# Side-chain changes in an antibody Fv designed against YdiC

The target was peptidase M22, glycoprotease YdiC, from the unclassified Microgenomates group.

Target sequence (residues cited without a prefix): MRLYIDTSSNLSTTVSLGRKTLEIDTKESHSQVVIQSINKLLGHTPKNLSKLSEVRVNVGPGSFTGLRVGVAIANTLGFVLGIKVNGKKLLNSPPIEPKYQ

Starting Fv (heavy chain H: and light chain L:, each numbered sequentially): VH: DVQLQESGPSLVKPSQTLSLTCSVTGDSIDKPYVSWIRKFPGNRLEYMGFVQKNGKTIYNPSLKSRISITRDTSKNQYYLDLNSVTTEDTATYYCANYPSAYWGQGTLVTVSA VL: DIVLTQSPATLSVTPGNSVSLSCRASQSLVLFLHWYQQKSHESPRLLIKYITELESGIPSRFSGSGSGTDFTLSINSVETEDFGMYFCQQLMDMAFTFGGGTKLEIK

Computed backbone of the complex, before any changes:
């Protein structure tokens, strides 16, 4: 399964797991919205963590503050779970960074 | 299984650099990154940082100005340097395989004049 | 940084009774909370990963539960070998902070 995170907008946050998508209006704390969405999509259980094979994260263009949140969470997931982030395995690659252009 | 062993001096003087080595053996050379954790008197644990396979490091912000974690992959050894130590750095130092399923035995380092 | 607050600091229990140890996070976590045990003169060992997942070799009397910010380690029918320190750890924000610990001791 692939997890997708898009925090490029100050107004909304999108998180997808496989074919399921949550799109949430974001007023405060992008990180908490992303975290709560991931937990909901995983069914609040670790059983599906081992089925994650990749995290994809929107690196831009978009909100600088929003992009940093999504990228930070994606890098943490990739590192902790030992899975790819945007096609790169972080054990062998630098962390993913937002694109500012 | 992975086995980790800390080594280095047990006594360091204030203002000097504390230097420790973690030697890693076992079945998982392909999980090559190591964390350093210390336990203070009074049982408080502090995560210090780790080094990724590519040599990049992530440090606890409270230590960032004083800490260096490095590695020699040919020897499967990982090194901790903590600069400008004070008596508050007295602790038992552990290295652990990431994720922290395997811990070394720990080595007590006392910082004293 | 995410702060983990463990309570109580010390818990006295008669062997055979059941106990629950609390860990509260300052922010919601994505399943990335682990529990460790450290007995006297030993290194810490991993008990539970990802809130609920028992590590291989750990007795089934140990269990983990919780969600969001509130997490619990439960020991059903405490045995004398269970006395020692218990720590929670978060791995959500790369600071990987530990809680202050709970000492489990014989009553």
């Amino acid at each position: 399964m692939r997890l997708y995170i898009d925090t490029s907008s100050n107004l909304s946050t999108t998180v997808s797991l496989g074919r399921k998508t949550l799109e949430i209006d974001t007023k405060e704390s992008h990180s908490q919205v992303v975290i709560q969405s991931i937990n909901k999509l995983l069914g609040h259980t670790p059983k599906n963590l081992s089925k994650l094979s990749e995290v994809r994260v929107n690196v831009g263009p978009g909100s600088f503050t929003g992009l940093r949140v999504g990228v930070a969470i994606a890098n943490t997931l990739g590192f902790v779970l030992g899975i790819k982030v945007n096609g790169k395995k972080l054990l062998n690659s630098p962390p993913i960074e937002p694109k500012y252009q | 299984d992975v086995q980790l062993q800390e080594s280095g001096p047990s006594l360091v003087k204030p203002s000097q650099t504390l230097s420790l080595t973690c030697s890693v053996t076992g079945d998982s050379i392909d999980k090559p990154y190591v964390s350093w954790i210390r336990k203070f008197p009074g049982n408080r644990l502090e995560y210090m940082g780790f080094v990724q396979k590519n040599g990049k490091t992530i440090y606890n912000p409270s230590l960032k100005s004083r800490i260096s974690i490095t590695r020699d992959t040919s020897k499967n050894q990982y090194y901790l340097d903590l600069n400008s130590v004070t008596t508050e750095d007295t602790a038992t130092y552990y290295c652990a395989n990431y994720p922290s399923a395997y811990w070394g035995q720990g080595t007590l380092v006392t910082v004293s004049a | 940084d995410i702060v983990l607050t463990q309570s109580p600091a010390t818990l006295s229990v008669t062997p055979g009774n059941s106990v629950s140890l609390s860990c509260r996070a300052s922010q919601s976590l994505v399943l990335f909370l682990h529990w460790y045990q450290q007995k006297s003169h030993e290194s810490p060992r991993l008990l539970i990963k990802y809130i609920t997942e028992l590590e291989s070799g750990i007795p089934s009397r140990f269990s983990g539960s919780g969600s969001g910010t509130d997490f619990t380690l439960s020991i059903n029918s405490v045995e004398t070998e269970d006395f020692g320190m218990y720590f929670c750890q978060q791995l959500m924000d790369m600071a990987f902070t530990f809680g202050g610990g709970t000492k489990l001791e014989i009553k």

All structures and effects on binding were computational predictions, not measurements.

## Variant 1

H:K56Y + L:V30L replaced a lysine with no stable target contact and a valine lying against the helical Ile35 and Ile38. Predicted binding was stronger, and the variant became the parent. H:Tyr56 reached Pro95, while L:Leu30 kept both isoleucines and added Asn39. Either larger side chain may have helped by burying more surface.

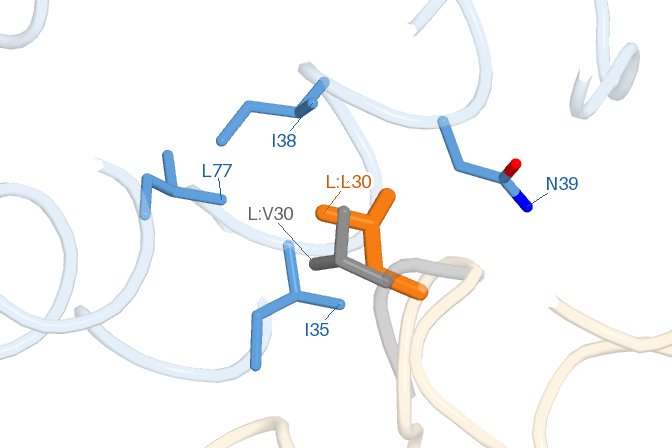
L:V30L beside Ile35, Ile38 and Asn39, with the old side chain gray, the new one orange and target residues blue. Throughout, dashed lines are the polar contacts of just the one model drawn; the text follows the consensus of the predictions, so the two can differ.

## Variant 2

H:Q52H + H:K53Y + L:Y50I altered a glutamine hydrogen-bonded to the Leu90 backbone, a lysine grazing Leu91 and a tyrosine covering Leu49, Val80 and Leu81. The changes were predicted to impair binding and were discarded. H:His52 bonded to the Leu91 backbone instead, H:Tyr53 found no partner, and L:Ile50 retained only Val80. Reduced hydrophobic coverage was a plausible cause.

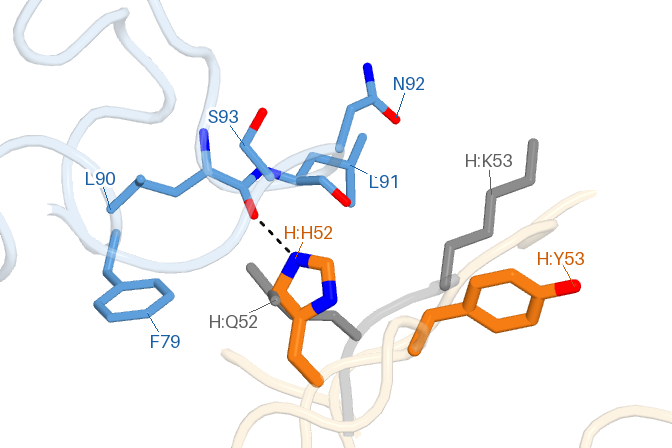
H:Q52H + H:K53Y near Leu90, Leu91 and Asn92.

## Variant 3

L:L31K + L:Y50W + L:F96A replaced a leucine on Pro46 and Leu49, the tyrosine on Leu49, Val80 and Leu81, and a phenylalanine on Val80. Predicted binding was far weaker, and the parent stood. The complex could not be modelled reliably, so a penalty for placing charge against nonpolar residues remained conjecture.

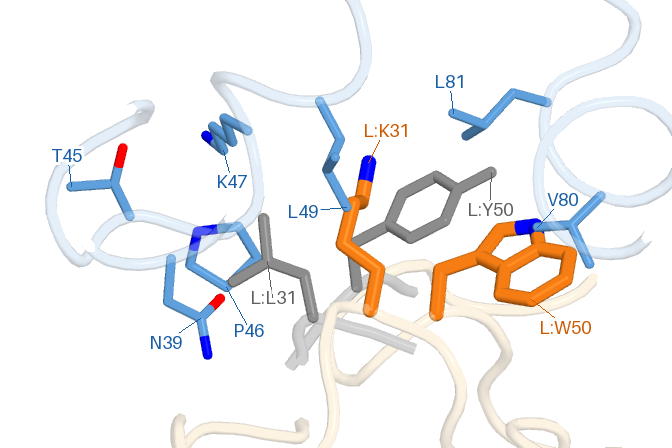
L:L31K + L:Y50W with Pro46, Leu49, Val80 and Leu81.

## Variant 4

H:K31I + H:K53G + L:F32L removed two lysines with little or no contact and a phenylalanine touching Leu49, Leu77, Val80 and Leu81. This combination was predicted to improve binding and was carried forward. The new heavy-chain residues stayed peripheral and L:Leu32 touched only Val80, but hydrogen bonds returned from L:Gln27 to Gln32 and from the L:Leu29 backbone to Asn39. The smaller leucine may have let CDR-L1 settle against that helix.

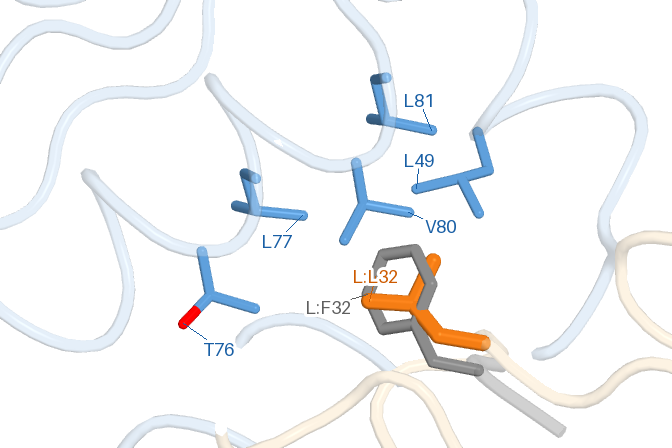
L:F32L among Leu49, Leu77, Val80 and Leu81.

## Variant 5

H:Y33F + L:L32S + L:E53R changed a tyrosine on Leu91, the leucine on Val80 and a glutamate outside the interface. The variant was rejected with much weaker predicted binding. No dependable structure emerged to explain this, although serine would be expected to cover nonpolar Val80 poorly.

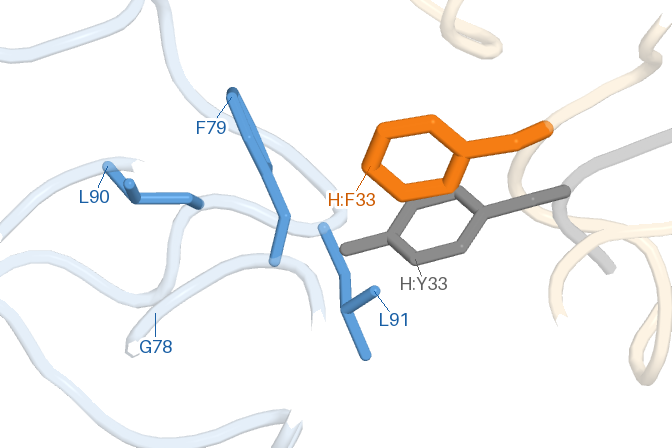
H:Y33F near Phe79, Leu90 and Leu91.

## Variant 6

In H:G53L + L:Y50D + L:I51V, the glycine had skimmed Leu91, the tyrosine had touched Leu81 and bonded to the Val80 backbone, and the isoleucine had met Pro46. Predicted binding weakened, so the parent was kept. L:Asp50 only brushed Pro46 and Leu81, and neither other replacement made lasting contact. A short, charged side chain probably suited this hydrophobic patch badly.

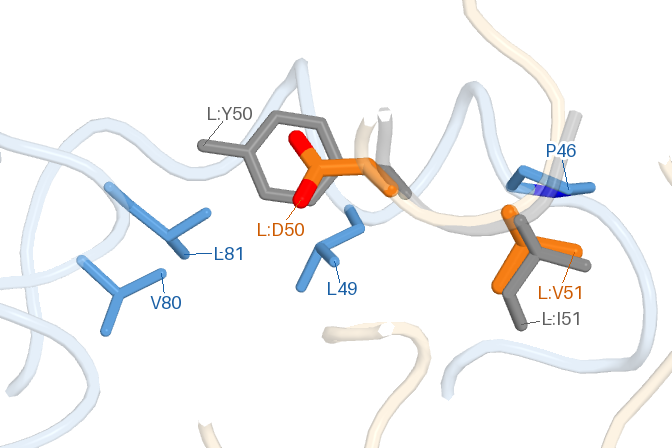
L:Y50D + L:I51V beside Pro46, Val80 and Leu81.

## Variant 7

H:I58M + L:L32F + L:Y50F altered an isoleucine on Phe79, the leucine on Val80 and the tyrosine bonded to the Val80 backbone. These changes were predicted to impair binding severely and were dropped. H:Met58 left Phe79, and L:Phe50 lacked the hydrogen bond. L:Phe32 recovered its broad contacts, yet CDR-L1 lost its bonds to Gln32, again suggesting that bulk here displaced the loop.

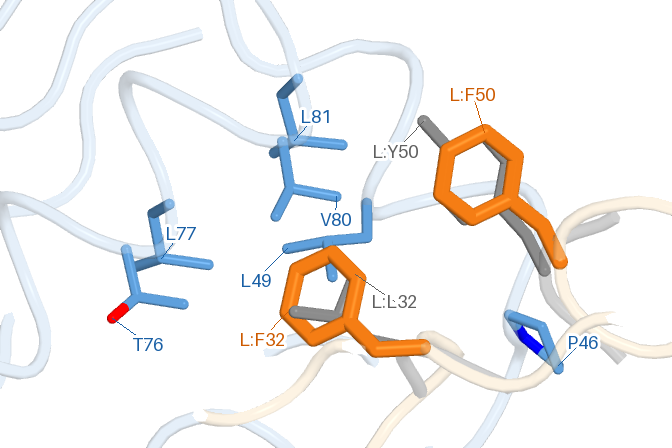
L:L32F + L:Y50F with Leu49, Leu77, Val80 and Leu81.

## Variant 8

H:Q52T + L:T52W + L:L91V replaced the glutamine bonded to the Leu90 and Leu91 backbones, a threonine grazing Pro46 and a leucine on Val80. Binding was predicted to be weaker, leaving the parent in place. L:Trp52 lay against Pro46 and Lys47, and L:Val91 kept Val80. H:Thr52, probably too short to reach, lost both hydrogen bonds.

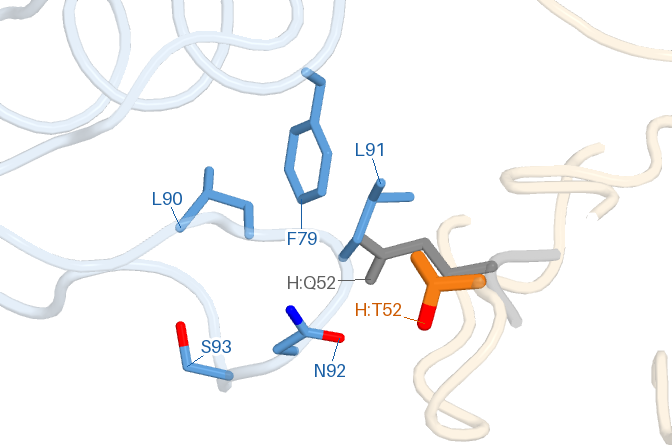
H:Q52T near Phe79, Leu90 and Leu91.

## Variant 9

H:Y33L + H:Q52N exchanged the tyrosine on Leu91 and the same backbone-bonded glutamine. Predicted binding was essentially unchanged, and neither change was adopted. H:Leu33 still touched Leu91, H:Asn52 bonded to the Leu90 and Ser93 backbones, and H:Gly53 gained a main-chain bond with Leu91. A shorter amide apparently could also hold this loop.

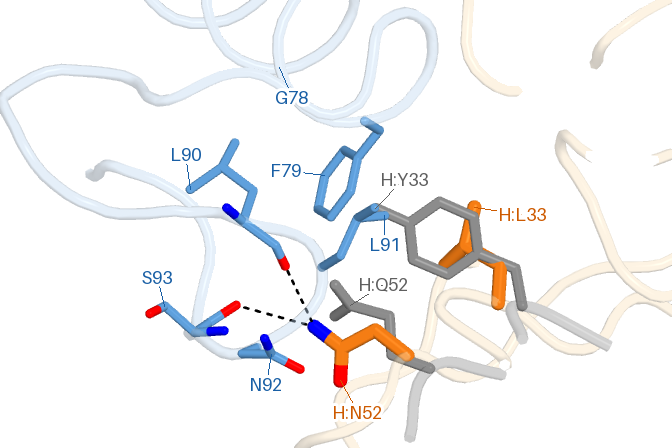
H:Y33L + H:Q52N beside Leu90, Leu91 and Ser93.

## Variant 10

L:S28M + L:L30Y + L:L31N changed a serine whose backbone bonded to Gln32 and two leucines, one on Ile35, Ile38 and Leu77, the other on Leu42, His44, Pro46 and Leu49. The set was predicted to impair binding and was not kept. L:Met28 traded its bond for packing against Ile35 and Gln36, while L:Tyr30 added Leu49. L:Asn31 bonded to the Pro46 backbone but relinquished Leu42 and His44. That lost coverage, or the loosened hold on Gln32, may have outweighed the gains.

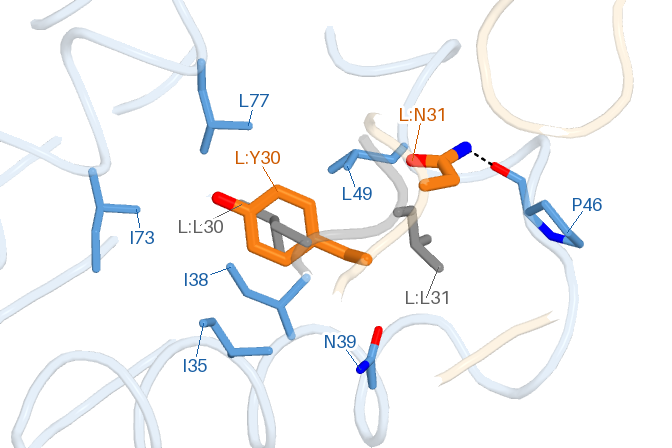
L:L30Y + L:L31N among Ile35, Ile38, Pro46 and Leu49.

## Variant 11

L:Y50F + L:T52I + L:F96P replaced the tyrosine bonded to Val80, the threonine near Pro46 and the phenylalanine on Val80. Predicted binding stayed level, and the parent was retained. L:Phe50 covered Val80 and Leu81, L:Ile52 reached Pro46 and Lys47, and L:Pro96 made no persistent contact. Unless gains elsewhere masked their loss, the L:Tyr50 hydroxyl and L:Phe96 ring were dispensable.

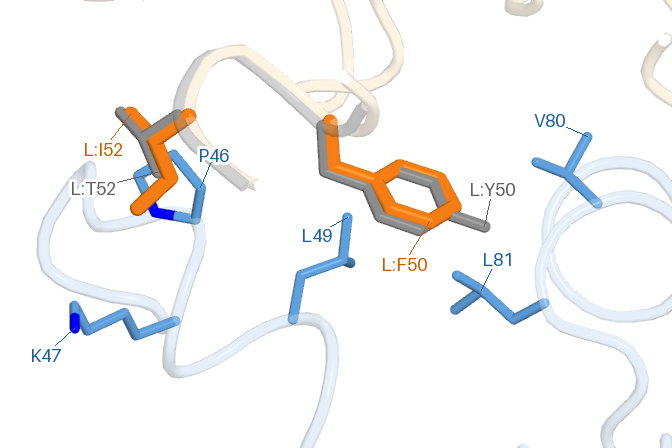
L:Y50F + L:T52I with Pro46, Lys47, Val80 and Leu81.

## Variant 12

L:L31Y + L:D93N + L:M94L altered the leucine on Leu42, His44, Pro46 and Leu49, an unengaged aspartate and a methionine on Thr76 and Phe79. Stronger predicted binding made this the new parent. L:Tyr31 stretched along His44, Thr45, Pro46 and Leu49, hydrogen-bonding to Asn39 and the Thr45 backbone. The other replacements made only glancing contact, so this mix of ring packing and polar bonding was the likeliest contributor, though it was not tested alone.

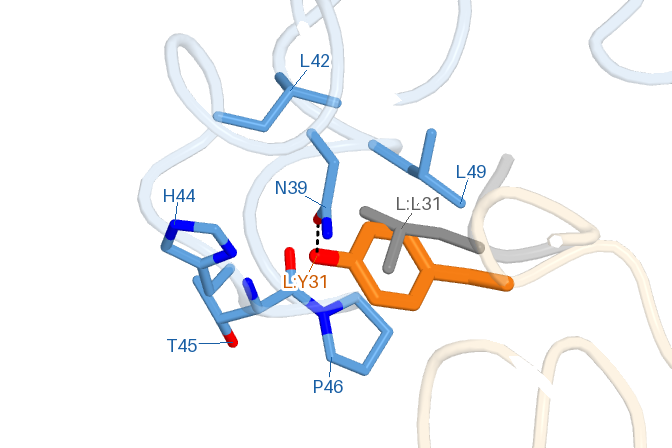
L:L31Y beside Asn39, His44, Thr45 and Pro46.

## Variant 13

In H:N54S + L:L94Y + L:A95N, the asparagine had skimmed Leu91, Asn92 and Ser93, the leucine had brushed Thr76 and Phe79, and the alanine had lacked a partner. The changes were predicted to improve binding and were all adopted. L:Tyr94 lay against Asn75, Phe79 and Pro95, whereas H:Ser54 stayed marginal and L:Asn95 unengaged. The ring plausibly filled space that leucine had left open.

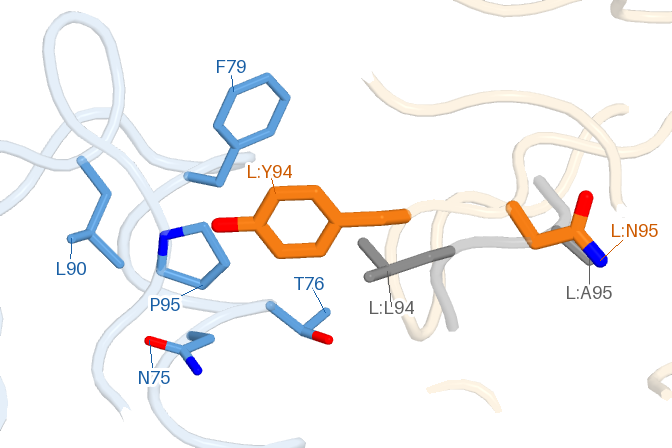
L:L94Y + L:A95N near Asn75, Phe79 and Pro95.

## Variant 14

H:Y56W + L:S28R enlarged a tyrosine on Pro94 and Pro95 and a serine bonded to Gln32 through backbone and side chain. Predicted binding hardly moved, so the parent remained. H:Trp56 covered the same prolines, and L:Arg28 exchanged the side-chain bond for packing against Gln32, Ile35 and Gln36, apparently an even trade.

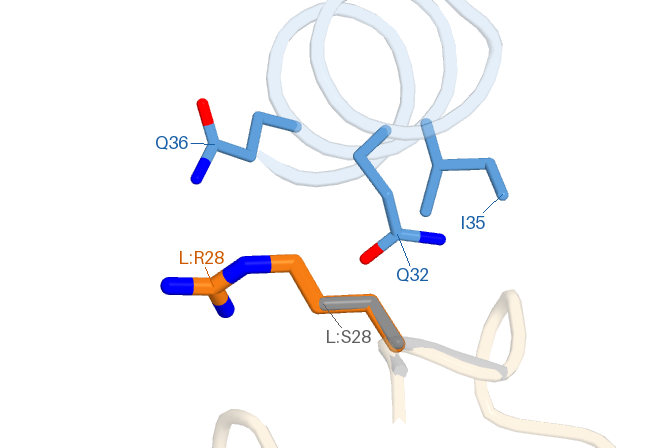
L:S28R with Gln32, Ile35 and Gln36.

## Variant 15

H:Y98W + L:Q27F + L:L91F replaced a tyrosine that touched Val80 and bonded to its backbone, a glutamine grazing Gln32 and a leucine on Val80. Predicted binding was weaker, and the variant was set aside. L:Phe27 gained Ser31, Gln32 and Ile35, and L:Phe91 kept Val80. H:Trp98 covered Phe79 and Val80 without the hydrogen bond. That loss, or crowding around Val80, may have been responsible.

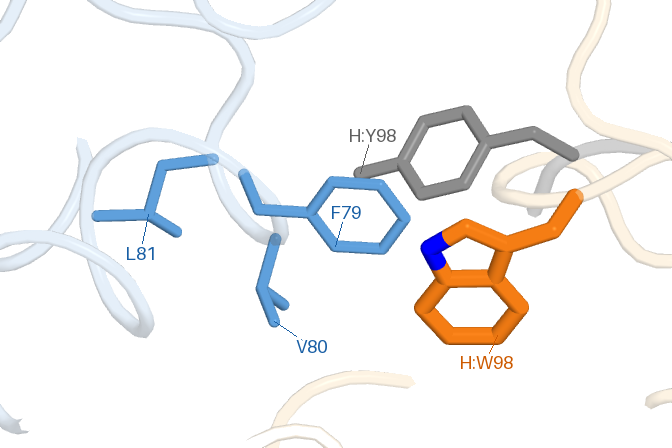
H:Y98W beside Phe79, Val80 and Leu81.

## Variant 16

H:S54V + L:L30T + L:L91N changed the serine near Asn92 and Ser93, the leucine on Ile35, Ile38 and Leu77, and a leucine on Val80. The combination was predicted to impair binding greatly and was discarded. Its placement was too uncertain to assign contacts, but two small polar residues presumably served these hydrophobic sites poorly.

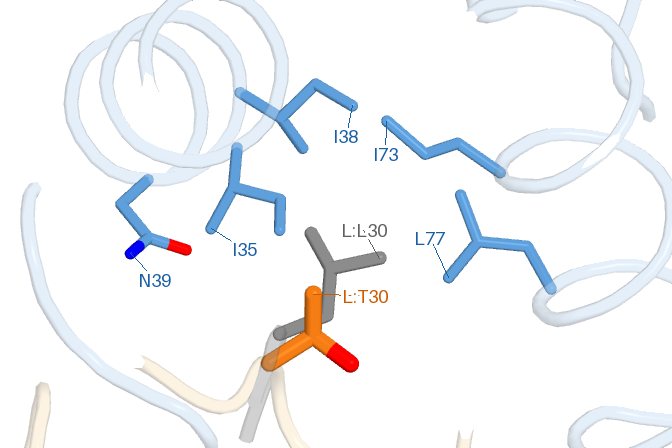
L:L30T, laid onto the parent's pose, near Ile35, Ile38 and Leu77.

## Variant 17

H:Q52N + L:Y31H + L:N93S altered the glutamine bonded to the Leu90 and Ser93 backbones, the tyrosine spanning the surface from Asn39 to Leu49, and an asparagine whose backbone bonded to Thr76. Predicted binding was far weaker, and the parent was kept. H:Asn52 preserved its bonds, but L:His31 retained only Pro46 and Leu49, and L:Ser93 lost Thr76. Since variant 9 had tolerated H:Q52N, the light-chain changes were the likelier cause.

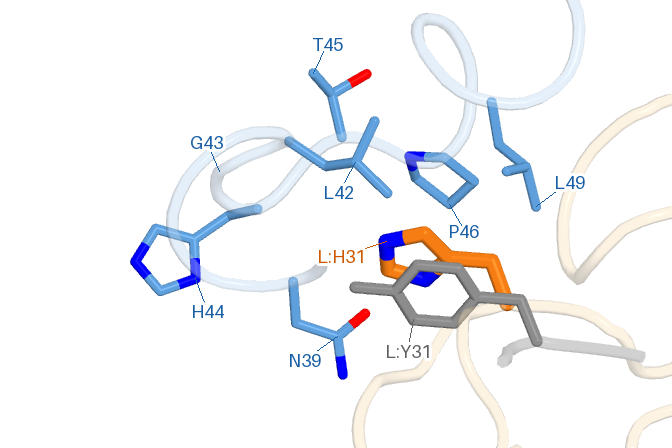
L:Y31H among Asn39, Thr45, Pro46 and Leu49.

## The final design and the target's preferences

Variant 13 was the best overall, with far stronger predicted binding than the starting Fv. It carried H:K31I + H:K53G + H:N54S + H:K56Y and L:V30L + L:L31Y + L:F32L + L:D93N + L:M94Y + L:A95N.

Final sequences: VH: DVQLQESGPSLVKPSQTLSLTCSVTGDSIDIPYVSWIRKFPGNRLEYMGFVQGSGYTIYNPSLKSRISITRDTSKNQYYLDLNSVTTEDTATYYCANYPSAYWGQGTLVTVSA VL: DIVLTQSPATLSVTPGNSVSLSCRASQSLLYLLHWYQQKSHESPRLLIKYITELESGIPSRFSGSGSGTDFTLSINSVETEDFGMYFCQQLMNYNFTFGGGTKLEIK

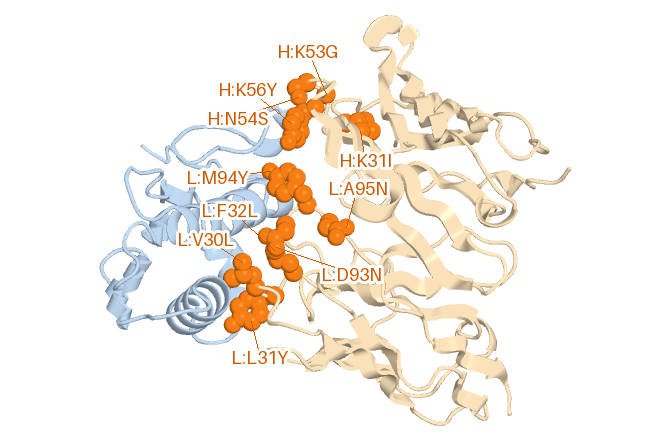
The final complex, with the target pale blue, the binder pale orange and side chains differing from the start as orange spheres.

Because changes were always combined, preferences at single positions remained inferences. The predictions favored nonpolar coverage of Phe79 and Val80, with rings at H:Phe50, H:Tyr98, L:Tyr50 and L:Tyr94 but moderate bulk at L:Leu32 and L:Leu91. On one flank, they favored aliphatic L:Leu30 against Ile35 and Ile38, with L:Tyr31 supplying both broad packing and a bond to the Thr45 backbone. On the other, they favored an amide at H:52 for the backbone around Leu90 and an aromatic residue at H:56 over Pro94 and Pro95.

The predictions disfavored variants that put charged or small polar residues at L:30, L:31, L:32, L:50 or L:91, put phenylalanine at L:32 or L:91, or removed the H:52 amide. Extra contact by one residue offered no predicted benefit when its neighbors lost their hold.